Interviewer: What is the target, and where does the binder sit?

Designer: It is a DUF1934 family protein from Erysipelotrichaceae. The site is a stretch of strands and adjoining loops, with both nonpolar and charged side chains. Every structure and binding effect discussed here is computed, not measured.

Interviewer: The target sequence, possibly a single domain, is: MTPFIVLKDLTNDEVVYEGEGTIRTQGGLQVIEFGGKDGAFRYSFDDRHCEITSRQEVTVHLNVGLDPVSHGWIDTPYGRIDVETFTKKYEIQNNVVEVAYTLSLHGNEQLFHFKLEIQEKE

The starting binder, a nanobody numbered sequentially along its chain, is: EVQLVESGGGQVETGGSLRLSCQASGSYILILVMAWFRQRPGKEREFVATISFSDDSTTYGSSVKGRFTISRDNAKSTVYLQMNSLKPEDTAVYYCYALRYRSSSWGQGTQVTVSS

Folding the sequences together gives this model.
Amino acid sequence: MTPFIVLKDLTNDEVVYEGEGTIRTQGGLQVIEFGGKDGAFRYSFDDRHCEITSRQEVTVHLNVGLDPVSHGWIDTPYGRIDVETFTKKYEIQNNVVEVAYTLSLHGNEQLFHFKLEIQEKE
Amino acid sequence: EVQLVESGGGQVETGGSLRLSCQASGSYILILVMAWFRQRPGKEREFVATISFSDDSTTYGSSVKGRFTISRDNAKSTVYLQMNSLKPEDTAVYYCYALRYRSSSWGQGTQVTVSS
């Protein structure tokens, strides 16, 4: 009921979060939520698609999955910014969700690569 | 990592103009917003102006609206603050700010001094 979550940023070789979270099933999707005062994260996914929400200074709403081109947006204190995502990797294996995607914004783009690990036992 | 370097500060008389520049180096990838803030003597840092990299829309603090203009140069990771009709109360250290995907950065600041 209280899984241990590790989110790694594989682009920067950095652990973004390590601690407890929640897992539930909702409408055929697995929903994982975790975070604290430094940020909150939500992954809502099945074998074909993942909706990612992360809230820190900005709130990022992304769609990634087997359909490589998708849309997202970023809510900032200065307004909403629409982005496009292009999925490079979407893999779910056992306790690991691995995503790689580019975000594109008006002549700019950047690759992101994250690995979300769920540790069901202590 | 992105570094922000301000330039263009200095002394000017009341009613004069200055143009500040902020050049982003290291990475220009996925900057969402750039902004100017200032810290007047004895005051907290306050918002001056923003520009969205999504659609170039701009916003301004009420004390500078109509006098200051923020703009950017897409070809050179550079943002400008044109300051017209300067007043003594505009005297401050002006800071460049960049908001990116998962991080933000501040410049070192540049002093603007408006004399009577």
């Amino acid at each position: 009921m209280t899984p241990f979550i590790v989110l790694k940023d594989l682009t920067n070789d950095e652990v973004v979060y390590e601690g407890e979270g929640t897992i539930r099933t909702q409408g055929g999707l697995q929903v994982i939520e975790f975070g604290g005062k430094d940020g909150a994260f939500r992954y809502s996914f099945d074998d074909r698609h993942c909706e990612i929400t992360s809230r820190q200074e900005v709130t990022v709403h992304l769609n990634v999955g087997l359909d490589p081109v998708s849309h997202g947006w970023i809510d900032t204190p200065y307004g909403r910014i629409d982005v496009e995502t292009f999925t490079k990797k979407y893999e779910i294996q056992n306790n690991v969700v691995e995503v790689a995607y580019t975000l594109s914004l008006h002549g700019n783009e950047q690759l992101f690569h994250f690995k979300l690990e769920i540790q069901e036992k202590e | 990592e992105v570094q922000l370097v301000e330039s263009g500060g200095g002394q000017v008389e009341t009613g004069g103009s200055l143009r500040l520049s902020c050049q982003a180096s290291g990475s220009y990838i996925l900057i969402l917003v750039m902004a100017w803030f200032r810290q007047r003597p004895g005051k907290e840092r306050e918002f001056v102006a923003t520009i969205s990299f999504s659609d170039d829309s701009t916003t301004y603090g009420s004390s500078v609206k109509g006098r200051f203009t923020i703009s950017r140069d897409n070809a050179k990771s550079t943002v400008y603050l044109q300051m017209n009709s300067l007043k003594p109360e505009d005297t401050a250290v002006y800071y460049c700010y960049a908001l990116r995907y998962r991080s933000s950065s501040w410049g070192q600041g540049t002093q603007v001094t408006v004399s009577s």

What happens with L32V in CDR1 and R102Q in CDR3 together?

Designer: Computed binding goes down sharply. Binder Leu32 originally rests against target Ile74 and Ile81, and binder Arg102 against target Phe114. With both shortened, there is no reliable placement, and neither mutation can be singled out.

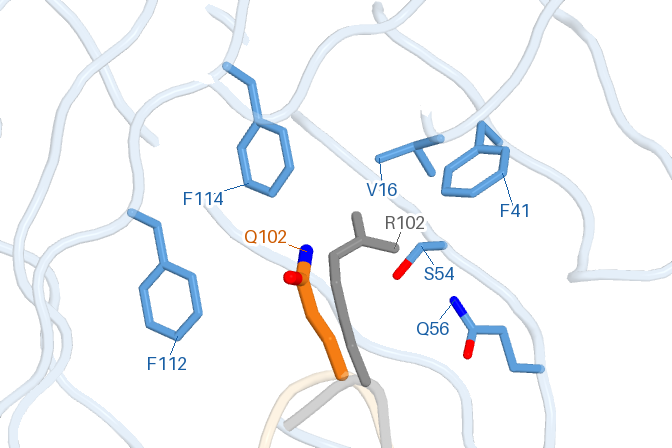
R102Q near target Phe112 and Phe114, with the old side chain gray, the new one orange and target residues blue. Each close-up shows one of several predicted models, with close polar atoms joined by dashes; only those that persist from model to model count as bonds in the text.

Interviewer: And L32S with R102Y?

Designer: The modelled interface deteriorates badly, leaving the binder's position uncertain. Serine offers little to the target's isoleucines, and tyrosine replaces a flexible, charged chain with a rigid ring. Either could be responsible.

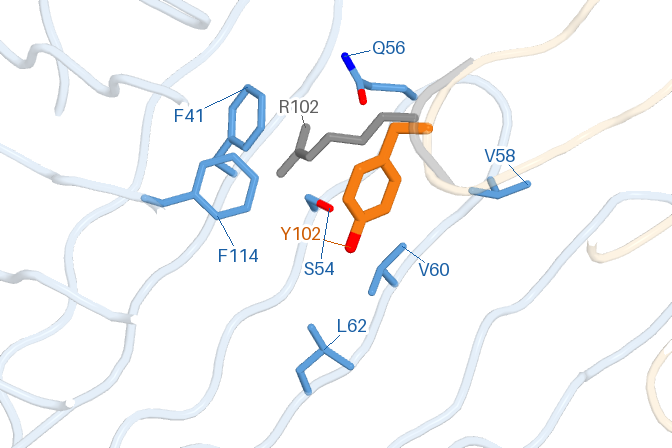
R102Y, laid onto the earlier design's pose, near target Val58, Val60 and Phe114.

Interviewer: What does T50K do in CDR2?

Designer: Computed binding goes a long way down. Binder Thr50 lies against target Tyr78, whereas the lysine variant has no dependable pose. A long, charged side chain probably fits poorly where a compact one meets the ring.

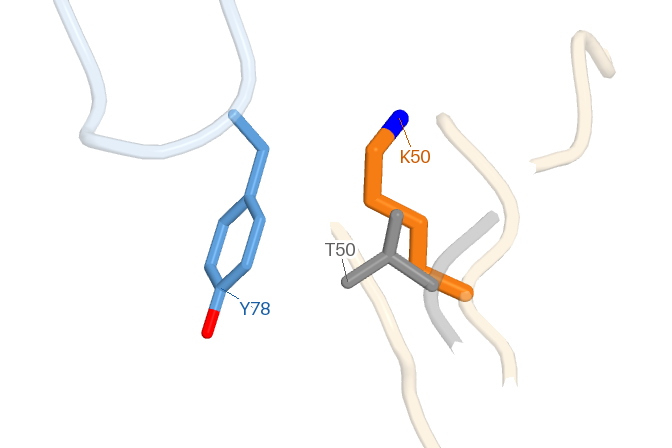
T50K beside target Tyr78.

Interviewer: How about V33S in CDR1 with S103G in CDR3?

Designer: The modelled interface deteriorates severely, and no convincing arrangement emerges. Binder Val33 also touches target Tyr78, while binder Ser103 has no consistent partner. Losing valine's nonpolar surface is a plausible cause, but glycine could also loosen CDR3.

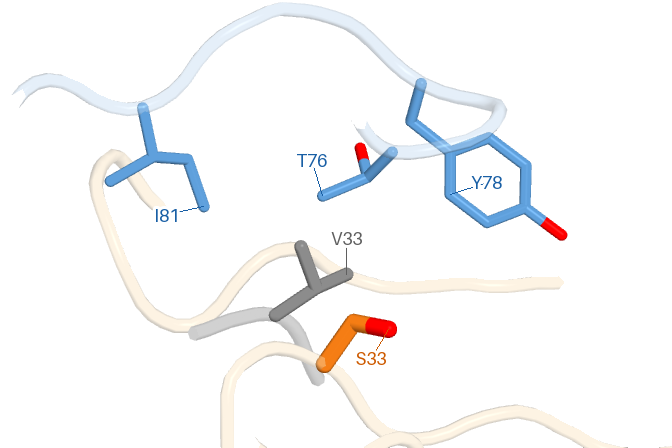
V33S near target Thr76, Tyr78 and Ile81.

Interviewer: And V33A alone?

Designer: Computed binding goes down, and the pose becomes unreliable. Alanine is still nonpolar, so the inference is that the binder needs valine's bulk to reach target Tyr78.

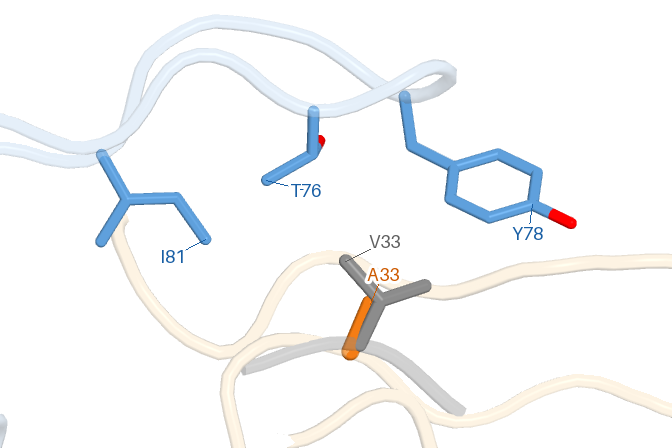
V33A with target Thr76, Tyr78 and Ile81.

Interviewer: What about L99K in CDR3?

Designer: It sends computed binding steeply down. Binder Leu99 nestles among target Glu57, Val58, Thr76 and Tyr78. Lysine might seem a partner for the glutamate, but the variant finds no settled position, suggesting that nonpolar fit matters more here.

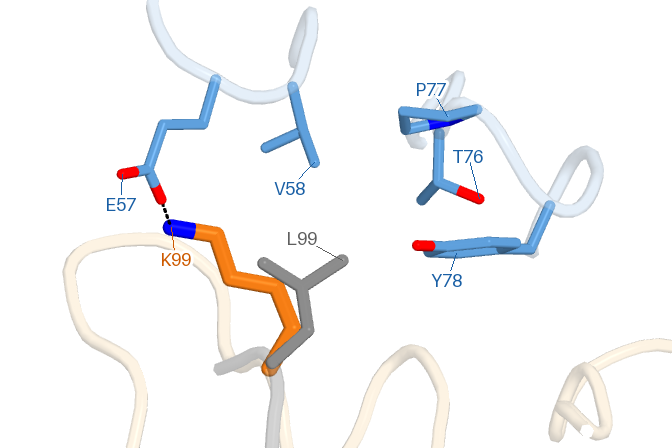
L99K among target Glu57, Val58, Thr76 and Tyr78.

Interviewer: How does Y28T fare in CDR1?

Designer: Computed binding is essentially unchanged. Neither residue keeps in contact with the target, so the ring seems dispensable. Elsewhere, binder Tyr101 picks up target Ile74 without clear benefit. The starting sequence remains the working design.

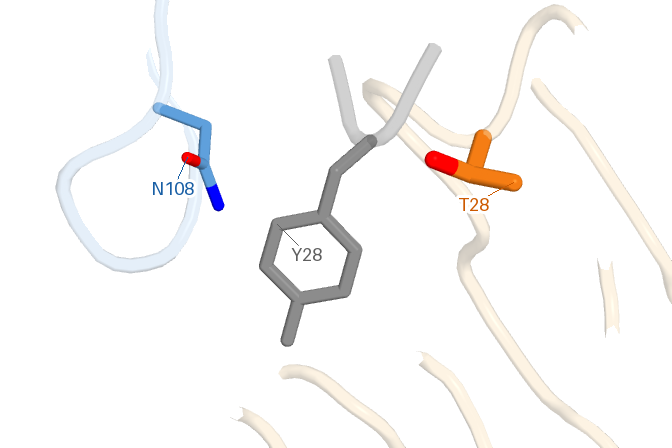
Y28T near target Asn108.

Interviewer: What does L32N do by itself?

Designer: The modelled interface deteriorates greatly, with no trustworthy pose. Asparagine is close to leucine in size but polar, a likely mismatch for target Ile74 and Ile81. Changing binder Leu32 alone can therefore do the damage, though that does not clear the earlier Arg102 mutations.

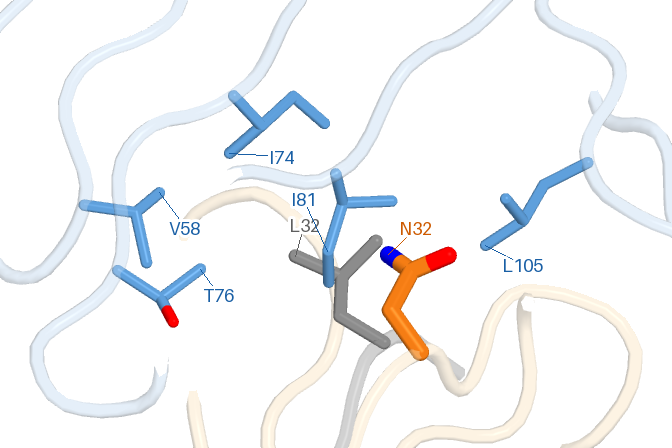
L32N, laid onto the earlier design's pose, near target Ile74 and Ile81.

Interviewer: And V33N?

Designer: Computed binding goes down, and the placement is again doubtful. An amide apparently cannot replace valine against target Tyr78. Taken with alanine and serine, this suggests the position needs both bulk and nonpolar character.

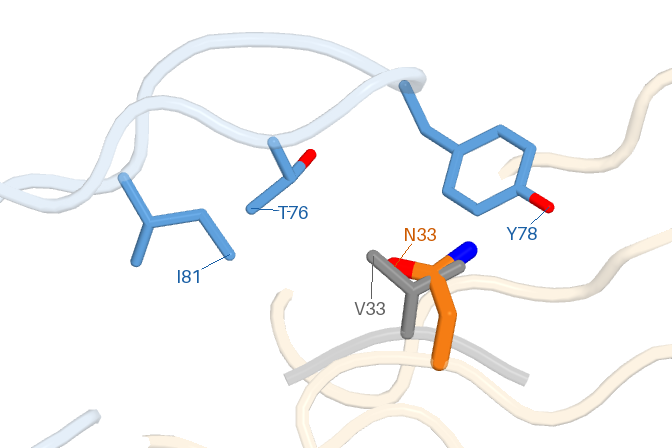
V33N near target Thr76, Tyr78 and Ile81.

Interviewer: What comes of L99N?

Designer: A large deterioration of the modelled interface. Leucine's seat between target Val58 and Tyr78 gives way to an uncertain pose. Even an uncharged polar group seems unwelcome there.

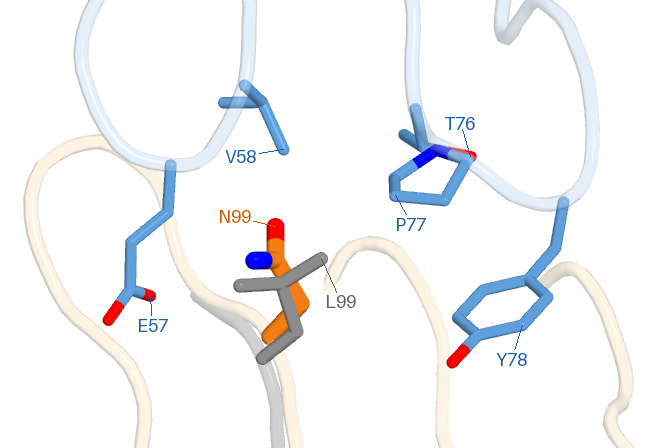
L99N beside target Glu57, Val58, Thr76 and Tyr78.

Interviewer: What about R102K?

Designer: Computed binding stays about level. Arginine lies against target Phe114, while lysine only grazes it and target Val16 and Gln56. Close packing here seems unnecessary, at least with a long, positive side chain retained. The working design keeps arginine.

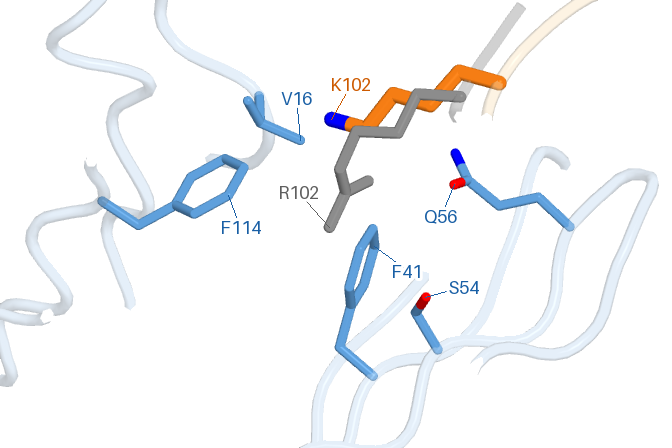
R102K near target Val16, Gln56 and Phe114.

Interviewer: And Y97R in CDR3?

Designer: The modelled interface holds roughly steady. Binder Tyr97 hydrogen-bonds to target Glu57; arginine forms a salt bridge there and a hydrogen bond to target Tyr78. The binder's framework Phe37 and Phe47 also meet that tyrosine, and its Arg72 hydrogen-bonds to target His106. These additions bring no clear gain, perhaps because charged groups must shed water to pair. The mutation is not kept.

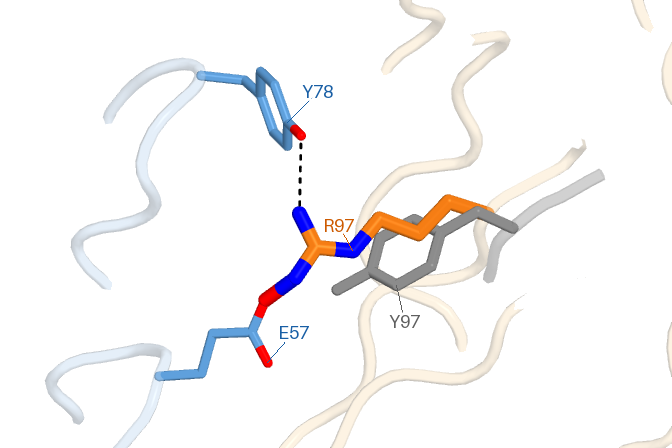
Y97R with target Glu57 and Tyr78.

Interviewer: What does L99A give?

Designer: Computed binding goes far down, with no credible placement. Alanine adds no polarity, but probably leaves a gap against target Val58, Thr76 and Tyr78. All three replacements point to a need for leucine's nonpolar volume.

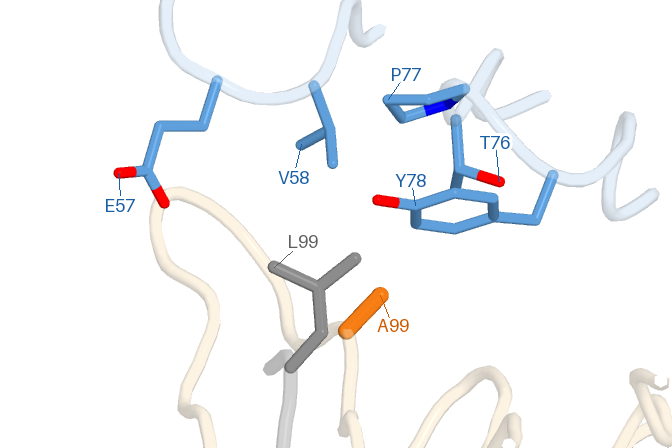
L99A amid target Glu57, Val58, Thr76 and Tyr78.

Interviewer: How about S54G in CDR2?

Designer: Computed binding goes up. Binder Ser54 touches target Ile81, whereas glycine makes a backbone hydrogen bond to target His106. Binder Leu30 also gains contact with target Glu109, and binder Leu32 with target Val58. Glycine's flexibility may let the loops settle more snugly. This variant becomes the working design.

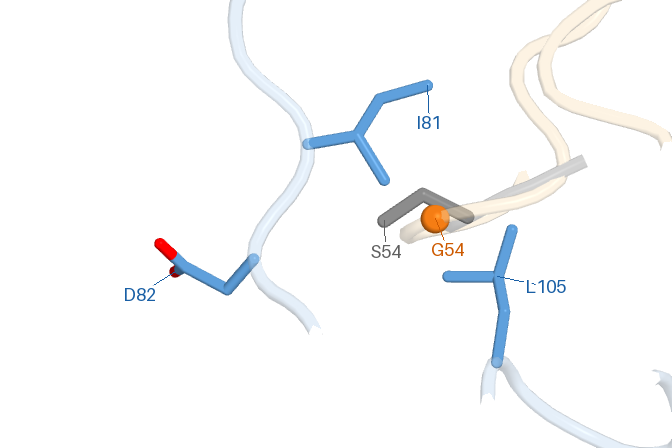
S54G near target Ile81, Asp82 and Leu105.

Interviewer: On that background, what do Y101F and S103D do in CDR3?

Designer: Computed binding hardly moves. Phenylalanine keeps the ring's contacts with target Val60, Ile74, Leu103 and Phe112, but loses the hydrogen bond to the target's own Tyr101. Aspartate, like serine, only brushes target Glu57. Binder Leu30 slips off target Leu103 and Glu109, and binder Leu32 off target Ile81. The hydroxyl looks dispensable, although the two mutations could offset each other. Neither is carried forward.

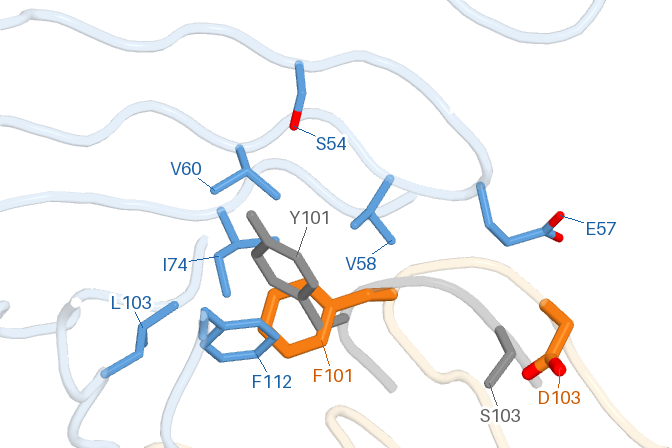
Y101F and S103D with target Glu57, Val60, Ile74, Leu103 and Phe112.

Interviewer: And Y101I?

Designer: The modelled interface improves. Isoleucine still meets target Val60, Ile74 and Phe112, while giving up target Leu103 and the hydrogen bond to target Tyr101. Binder Ser104 also loses a backbone hydrogen bond to target Glu57. Those losses do not explain the gain; a smaller, branched side chain may simply fit this nonpolar patch more comfortably. Y101I joins S54G in the working design.

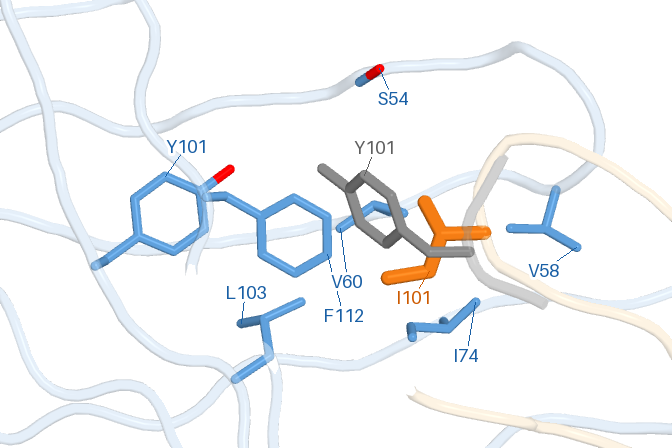
Y101I among target Val60, Ile74, Tyr101, Leu103 and Phe112.

Interviewer: What happens with I29D and L30I in CDR1?

Designer: Computed binding goes up, and both are kept. Binder Ile29 only skims target Asn108 and Gln110, whereas aspartate sits against Gln110 and hydrogen-bonds to it. Binder Ile30 preserves leucine's contacts with target Leu103, Leu105, Asn108, Glu109 and Gln110, including a backbone hydrogen bond to Gln110. Binder Arg102 now lies against target Phe112 and Phe114. The new polar pairing is a reasonable explanation, but the credit belongs to the two mutations together.

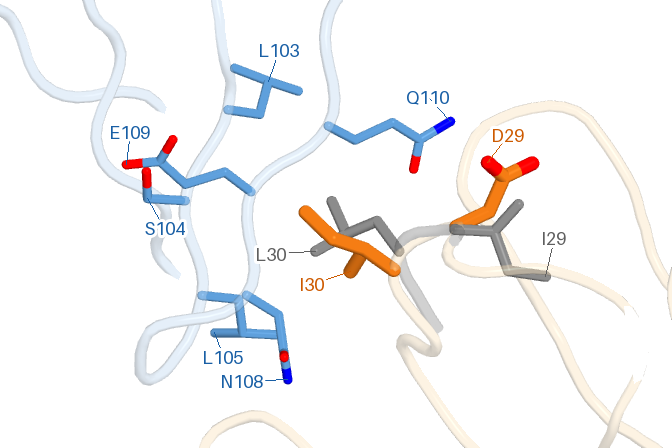
I29D and L30I near target Leu103, Leu105, Asn108, Glu109 and Gln110.

Interviewer: Which design comes out best overall?

Designer: The one carrying I29D, L30I, S54G and Y101I. Its computed binding is far above the start's, and its interface is predicted with confidence. Its sequence is: EVQLVESGGGQVETGGSLRLSCQASGSYDIILVMAWFRQRPGKEREFVATISFGDDSTTYGSSVKGRFTISRDNAKSTVYLQMNSLKPEDTAVYYCYALRIRSSSWGQGTQVTVSS

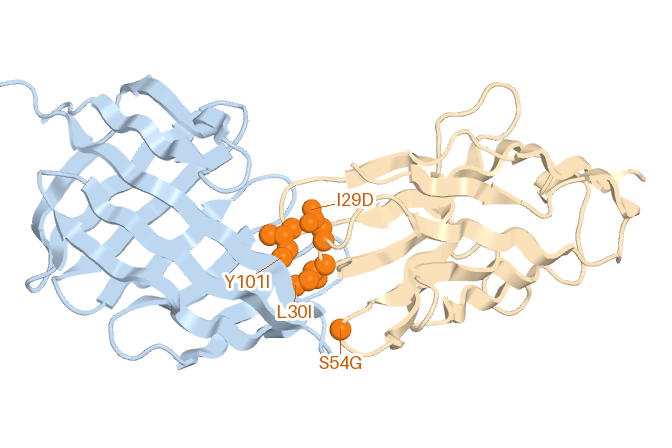
The whole final complex, with the target pale blue, the binder pale orange and side chains that differ from the start as orange spheres.

Interviewer: So what does this target want from a binder?

Designer: The predictions favor a well-filled nonpolar core. That means binder Leu32 against target Val58, Ile74 and Ile81, and binder Leu99, Val33 and a compact Thr50 around target Tyr78. At binder position 101, isoleucine is preferred to tyrosine against target Ile74 and Phe112.

Around that core, they favor binder Gly54, whose backbone reaches target His106, and binder Asp29 with Ile30 beside target Gln110. Binder Arg102 ends up forming salt bridges with target Asp9 and Glu14, although lysine does about as well in the starting design. Binder positions 28 and 97 tolerate the replacements tried.

The predictions argue against polar side chains at binder positions 32, 33 and 99, shrinking 33 or 99, and lysine at 50. Extra hydrogen bonds or salt bridges do not by themselves ensure better computed binding.